Changes to an antibody Fv against a molybdopterin synthase subunit

The target was the sulfur carrier subunit of molybdopterin synthase from Alphaproteobacteria. Its site combined a hydrophobic patch of strand residues with polar loops and the C-terminal tail.

Target sequence: MKIFYFSWVREKVGISNEDFSLPQHVTNIEQLAKFLQSKGGGYSDAFADLSVIKAAVNREHVKLDCAISENDEVAFFPPVTGG

Starting antibody Fv: VH: EVQLQESGPSLVKPSQTLSLTCSVTGDSIAYKFWSWIRKFPGNKLEYMGYILDEEVQYYHPSLKSRISITRDTSKNQYYLQLNSVTTEDTATYYCARPPLEYWGQGTSVTVSS VL: DIVLTQSPATLSVTPGDSVSLSCRASQSVSTNLHWYQQKSHESPRLLIKYASTLVSGIPSRFSGSGSGTDFTLSINSVETEDFGMYFCQQSSFLGDTFGGGTKLEIK

All structures and outcomes here were computational predictions, untested by experiment. Numbering is sequential along each chain. Binder residues are marked heavy or light, and all others belong to the target.

In the starting design, light Phe93 lay across the strand patch, with heavy Leu52 and heavy Val56 against Phe77 and Phe6. Target Arg59 met heavy Phe33, heavy Tyr47 and light Asp96. Each candidate was made from the best design so far and compared with it.

The first candidate carried light Ser91→Ala, at a CDR-L3 serine that only grazed target Arg59 and Glu73. The change was predicted to be neutral and was not kept. Alanine grazed the same residues, and heavy Phe33 gained contact with Phe77. The hydroxyl probably contributed little.

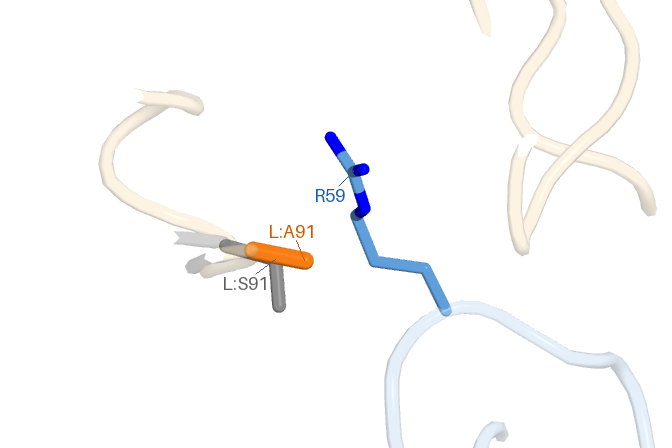
Light Ser91→Ala beside target Arg59, with the old side chain in gray, the new one in orange and the target in blue. Dashes in these pictures mark polar contacts in a single prediction; a bond that most other predictions lack is treated as absent in the text.

Heavy Tyr31→Leu replaced a CDR-H1 tyrosine in marginal contact with target His61. The predicted effect was positive, and this became the best design so far. Leucine's contact with His61 was just as faint, so the contacts did not explain the gain.

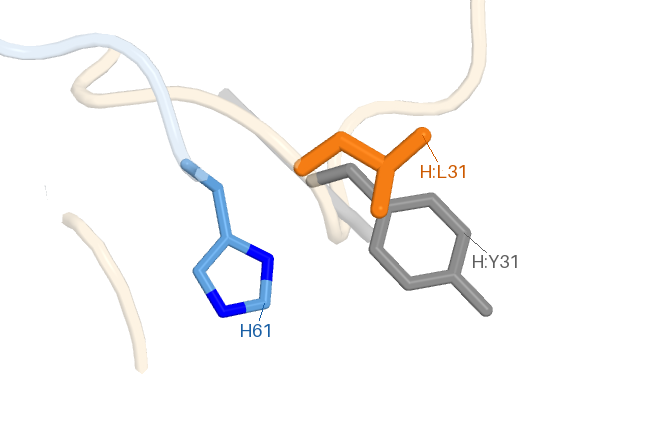
Heavy Tyr31→Leu next to target His61.

Light Tyr50→Phe/Asp96→Gly altered a CDR-L2 tyrosine resting against target Asn58 and the CDR-L3 aspartate that formed a salt bridge with Arg59. The pair underperformed severely in silico and was dropped. No reliable bound arrangement emerged. Loss of the charge opposite Arg59 was a plausible cause, although this candidate could not separate the two changes.

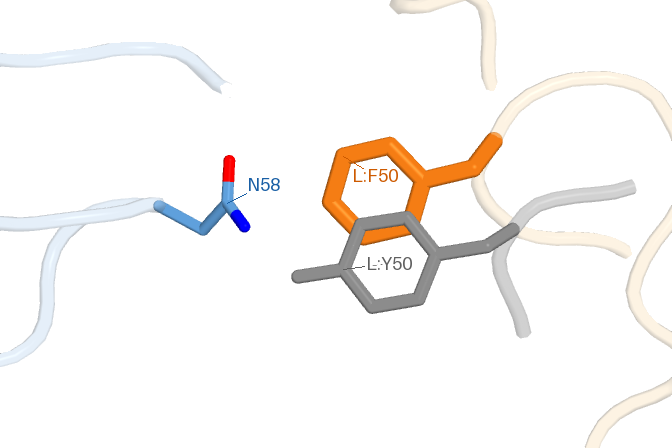
Light Tyr50→Phe near target Asn58.

Light Asp96→Pro changed that salt-bridging partner of Arg59 alone. It was predicted to be strongly deleterious, and aspartate stayed. The Fv could not be placed on the target with confidence. Proline removes the charge and also constrains the backbone, and either could have mattered.

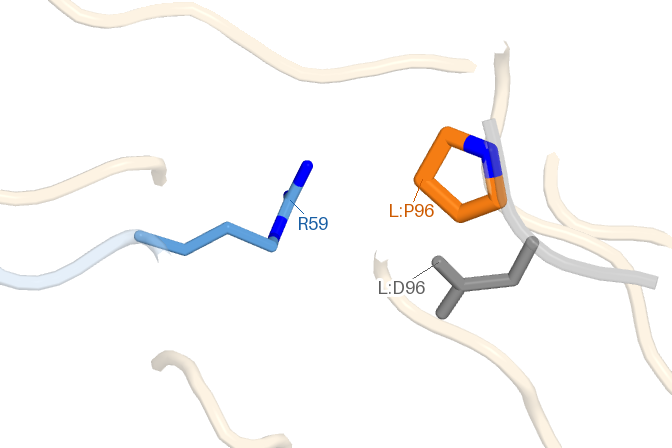
Light Asp96→Pro with target Arg59.

Heavy Glu55→Arg reversed the charge of a CDR-H2 residue that brushed target Ser7 and Pro78. The predicted effect was negative, so it was set aside. Arginine only skimmed Ser7 and Thr81. It found no acidic partner, but such faint contacts left the cause uncertain.

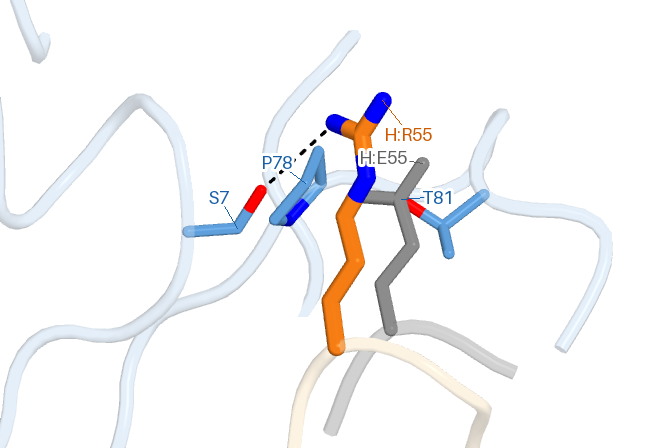
Heavy Glu55→Arg among target Ser7, Pro78 and Thr81.

Heavy Tyr50→Gln replaced a CDR-H2 ring that lay against target Arg59. This candidate underperformed by a wide margin in silico and was discarded. Its placement was too uncertain for contacts to be read. An aromatic ring offers arginine a broad, electron-rich surface, which a flexible glutamine probably could not supply.

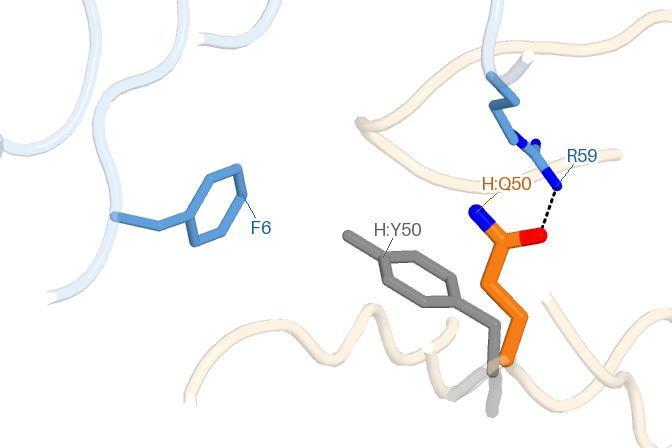
Heavy Tyr50→Gln with target Phe6 and Arg59.

Next came heavy Leu52→Ile, where the CDR-H2 leucine leaned on target Phe77. The predicted effect was strongly negative, and leucine was retained. No dependable complex was modelled. The two residues match in size and are both hydrophobic, so the likely issue was shape, since isoleucine branches closer to the backbone.

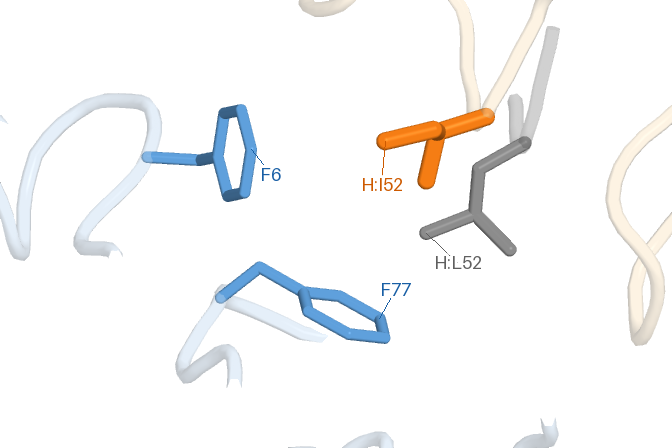
Heavy Leu52→Ile near target Phe6 and Phe77.

Light Phe93→Met changed the CDR-L3 residue that covered target Phe4, Phe6, Ala56, Arg59, Glu73, Val74 and Ala75 and hydrogen-bonded to Glu73 through its backbone. It was predicted to be neutral and was not carried forward. Methionine still touched Phe4, Arg59, Glu73 and Ala75, without that bond. Backbone hydrogen bonds appeared from heavy Leu31 to His61 and from heavy Phe33 and light Ser92 to Arg59, while light Tyr50 left Asn58. A long hydrophobic chain seemed an adequate substitute, perhaps helped by these adjustments.

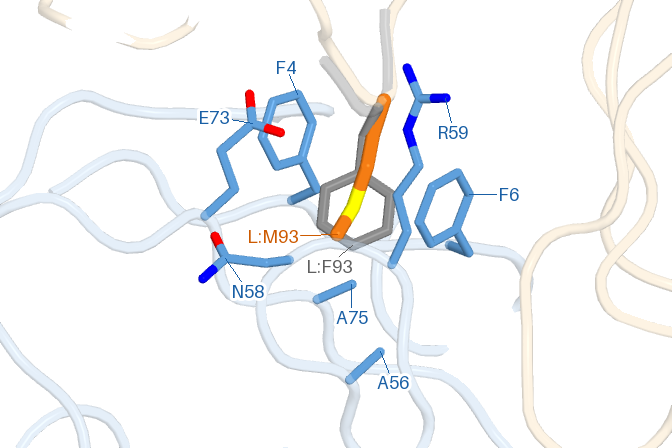
Light Phe93→Met amid target Phe4, Phe6, Ala56, Asn58, Arg59, Glu73 and Ala75.

Heavy Phe33→Trp/Tyr50→Phe altered two rings that touched target Arg59, the first of which, in CDR-H1, also met Ala56. Together they were predicted to be highly deleterious, and neither was kept. The Fv had no well-defined position on the target. The larger indole may have crowded the site, or the lost hydroxyl may have mattered, but neither was tested alone.

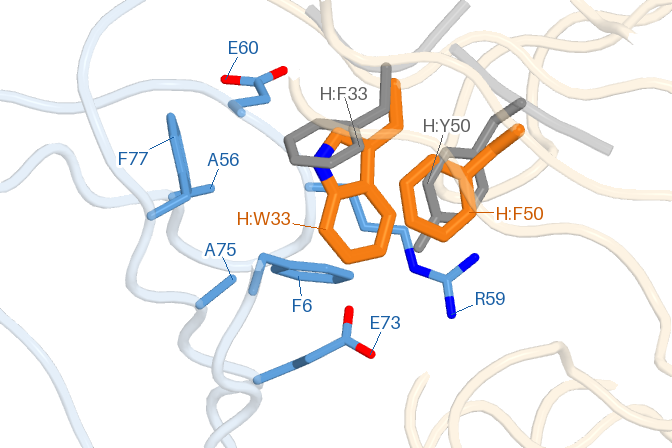
Heavy Phe33→Trp/Tyr50→Phe with target residues including Ala56, Arg59 and Phe77.

Light Asp96→Gln put a neutral amide in place of the carboxylate paired with target Arg59. The candidate underperformed greatly in silico and was dropped. Again, no trustworthy complex resulted. Glycine, proline and glutamine differ widely but all lack the negative charge, which made the lost salt bridge the simplest shared explanation.

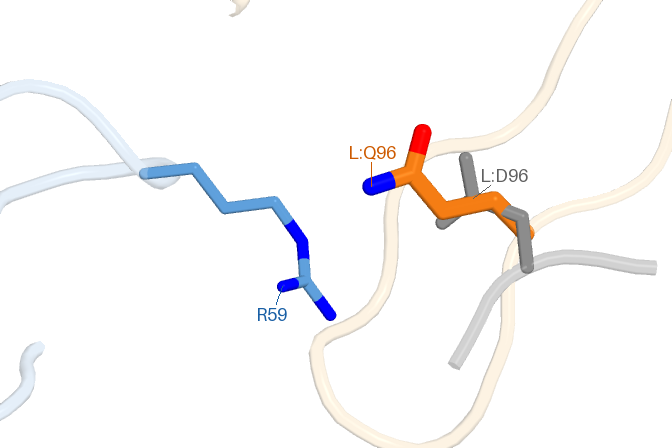
Light Asp96→Gln beside target Arg59.

Heavy Val56→Phe enlarged a CDR-H2 residue that sat against target Phe6. This was predicted to be deleterious, and valine remained. The ring reached both Phe6 and Phe77, but light Ser30 lost its hydrogen bond to Asn71. The added bulk may have shifted the Fv, gaining local contact at a cost elsewhere.

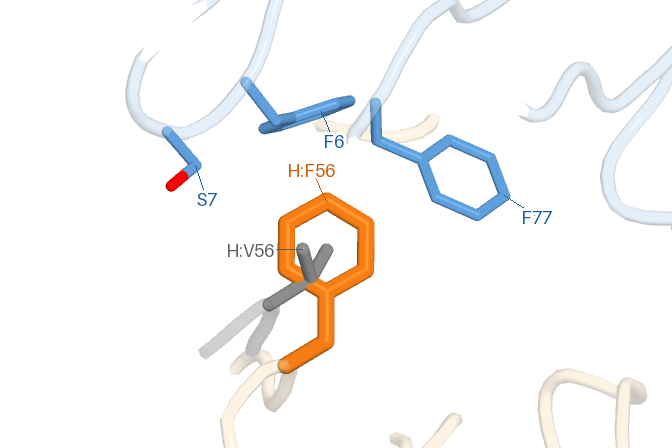
Heavy Val56→Phe with target Phe6, Ser7 and Phe77.

Heavy Ala30→Tyr/Asp53→Ser changed a CDR-H1 alanine with no consistent target contact and a CDR-H2 aspartate that touched Val80. The candidate outperformed the best design so far by a large margin in silico, and both changes were carried forward. Tyrosine lay along the tail at Val80, Thr81, Gly82 and Gly83 and hydrogen-bonded to the Val80 backbone. Serine still touched Val80, now joined by heavy Leu31 and heavy Leu52, and heavy Glu55 gained a hydrogen bond to Ser7. A glycine-rich tail leaves its backbone accessible, which probably suited a flat ring bearing a hydroxyl. Removing a charge beside valine may also have helped, but this candidate could not divide the credit.

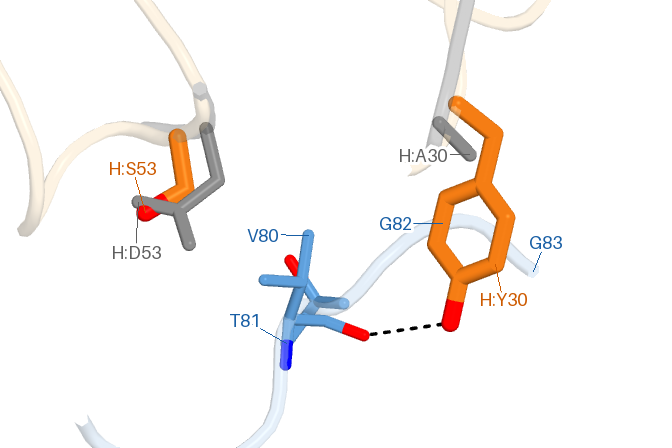
Heavy Ala30→Tyr/Asp53→Ser with target Val80, Thr81, Gly82 and Gly83.

Heavy Tyr30→Ile exchanged the ring along that tail for a branched aliphatic group. The predicted effect was sharply negative, so tyrosine stayed. Isoleucine scarcely reached Val80, and the bond from light Ser30 to Asn71 disappeared. Hydrophobicity alone apparently could not replace the reach and hydrogen bonding of tyrosine.

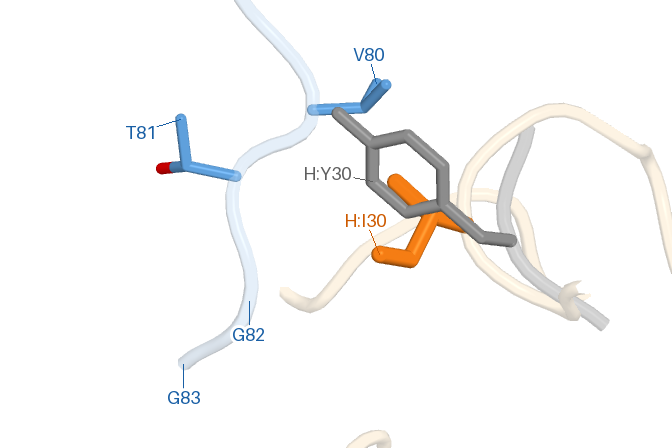
Heavy Tyr30→Ile alongside target Val80 through Gly83.

Heavy Leu31→Tyr restored the starting residue where leucine now touched target His61 and Val80. The reversion was predicted to be strongly deleterious and was not kept. Tyrosine held both contacts, and light Tyr50 gained a hydrogen bond to the Asn58 backbone, but heavy Glu55 lost its packing against Ser7, as did heavy Val56 against Phe77. The larger ring may have disturbed the seating of CDR-H2. Leucine had now been favored over tyrosine in two backgrounds.

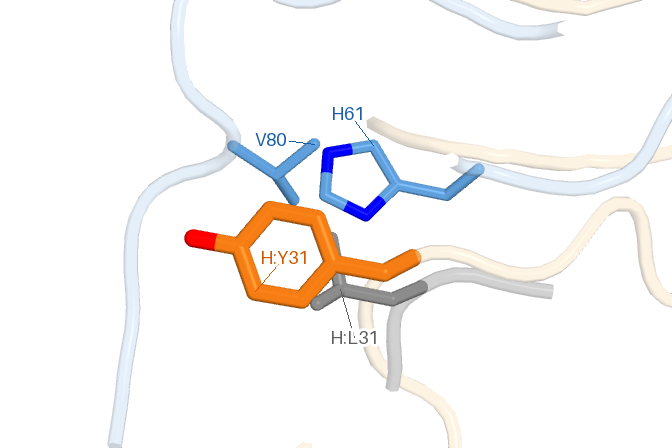
Heavy Leu31→Tyr near target His61 and Val80.

Light Phe93→Ala removed the ring that spanned the strand patch and reached target Arg59 and Glu73. In silico, this candidate underperformed markedly, and it was discarded. Alanine touched only Phe4, heavy Leu52 lost Val80, and light Ser92 lost its hydrogen bond to Glu73. Together with the methionine result, this suggested that the position needed hydrophobic bulk more than aromaticity.

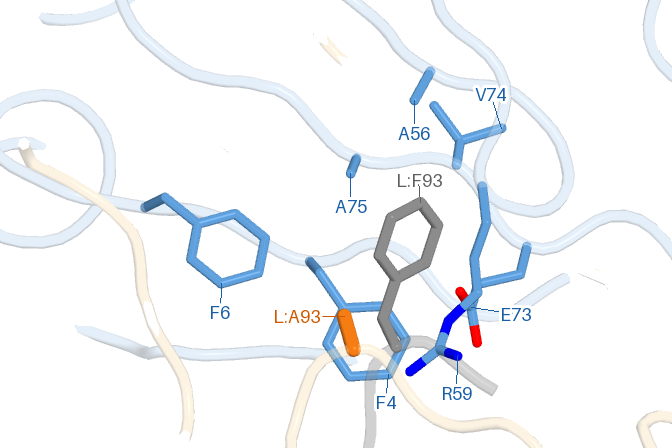
Light Phe93→Ala with target Phe4, Phe6, Ala56, Arg59, Glu73, Val74 and Ala75.

Light Leu94→Val shortened a CDR-L3 side chain resting on target Phe4. The change was predicted to be beneficial and joined the best design so far. Valine kept the Phe4 contact, while in CDR-H3 heavy Arg97 gained a salt bridge with Glu60 and the backbone of heavy Pro98 hydrogen-bonded to Arg59. The smaller residue may have let the Fv settle closer to that target loop.

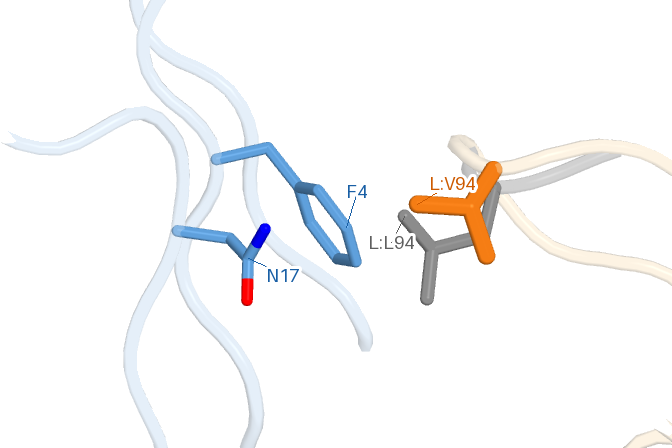
Light Leu94→Val with target Phe4 and Asn17.

Heavy Tyr30→Ala removed the ring that ran from target Val80 to Gly83, leaving heavy Ser53 in place. The predicted effect was negative, and tyrosine was retained. Alanine made no lasting contact with the target. This isolated a contribution from the tyrosine, probably through its hold on the tail, while the contribution of heavy Ser53 remained unknown.

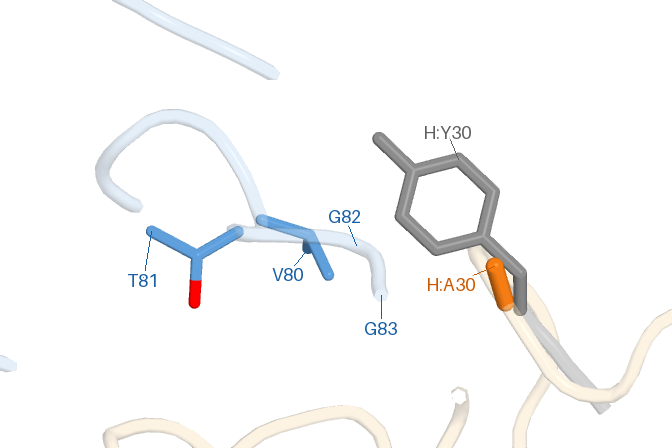
Heavy Tyr30→Ala beside target Val80, Thr81, Gly82 and Gly83.

Heavy Phe33→Leu/light Ser92→Tyr changed the ring against target Ala56 and Arg59 and the CDR-L3 serine hydrogen-bonded to Glu73. The combination was predicted to be severely deleterious and was dropped. Its bound geometry could not be established. Losing a ring beside Arg59 or forcing a large residue into a small polar position could each have been responsible.

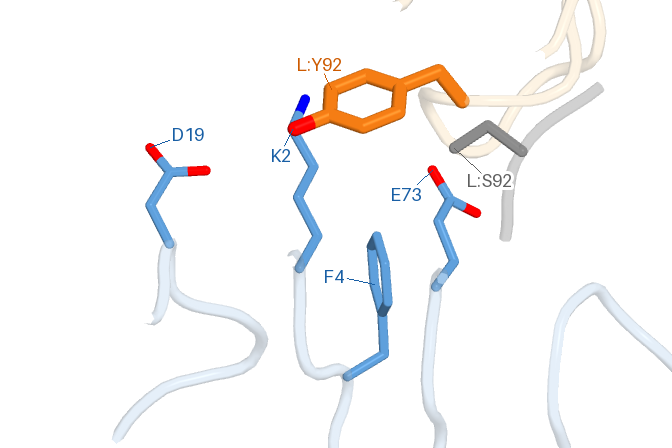
Light Ser92→Tyr, with the variant overlaid on the earlier design's pose, near target Lys2, Phe4, Asp19 and Glu73.

The best design overall carried heavy Ala30→Tyr/Tyr31→Leu/Asp53→Ser and light Leu94→Val. It far outperformed the starting design in silico, and its interface was predicted with confidence.

Final sequence: VH: EVQLQESGPSLVKPSQTLSLTCSVTGDSIYLKFWSWIRKFPGNKLEYMGYILSEEVQYYHPSLKSRISITRDTSKNQYYLQLNSVTTEDTATYYCARPPLEYWGQGTSVTVSS VL: DIVLTQSPATLSVTPGDSVSLSCRASQSVSTNLHWYQQKSHESPRLLIKYASTLVSGIPSRFSGSGSGTDFTLSINSVETEDFGMYFCQQSSFVGDTFGGGTKLEIK

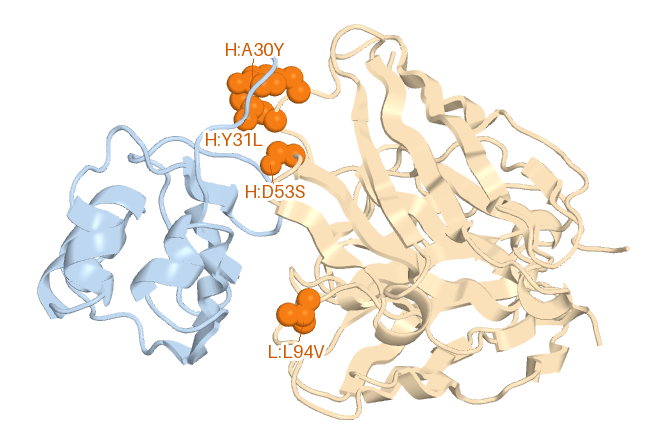
The whole final complex, with the target in pale blue, the binder in pale orange and the side chains that differ from the start as orange spheres.

The predictions favored a binder that surrounded target Arg59 with a carboxylate at light 96, aromatic rings at heavy 33 and heavy 50, and hydrogen bonds from heavy Tyr47 and the heavy Pro98 backbone. On the strand patch they favored fitted hydrophobic residues: a large one at light 93, either phenylalanine or methionine, leucine at heavy 52, and compact valines at light 94 and heavy 56. At the tail they favored tyrosine at heavy 30 with leucine beside it at heavy 31, while serine at heavy 53 was compatible but never tested alone. Polar links completed the modelled interface, from heavy Glu55 to Ser7, heavy Arg71 to Thr81, heavy Arg97 to Glu60, light Ser30 to Asn71 and light Ser92 to Glu73.

The predictions argued against removing the charge at light 96, stripping the bulk from light 93, or trading the heavy 30 ring for a smaller aliphatic group. They also disfavored tyrosine at heavy 31, isoleucine at heavy 52, arginine at heavy 55 and phenylalanine at heavy 56. Every candidate that altered heavy Phe33 or heavy Tyr50 fared much worse, although only heavy Tyr50 was changed on its own.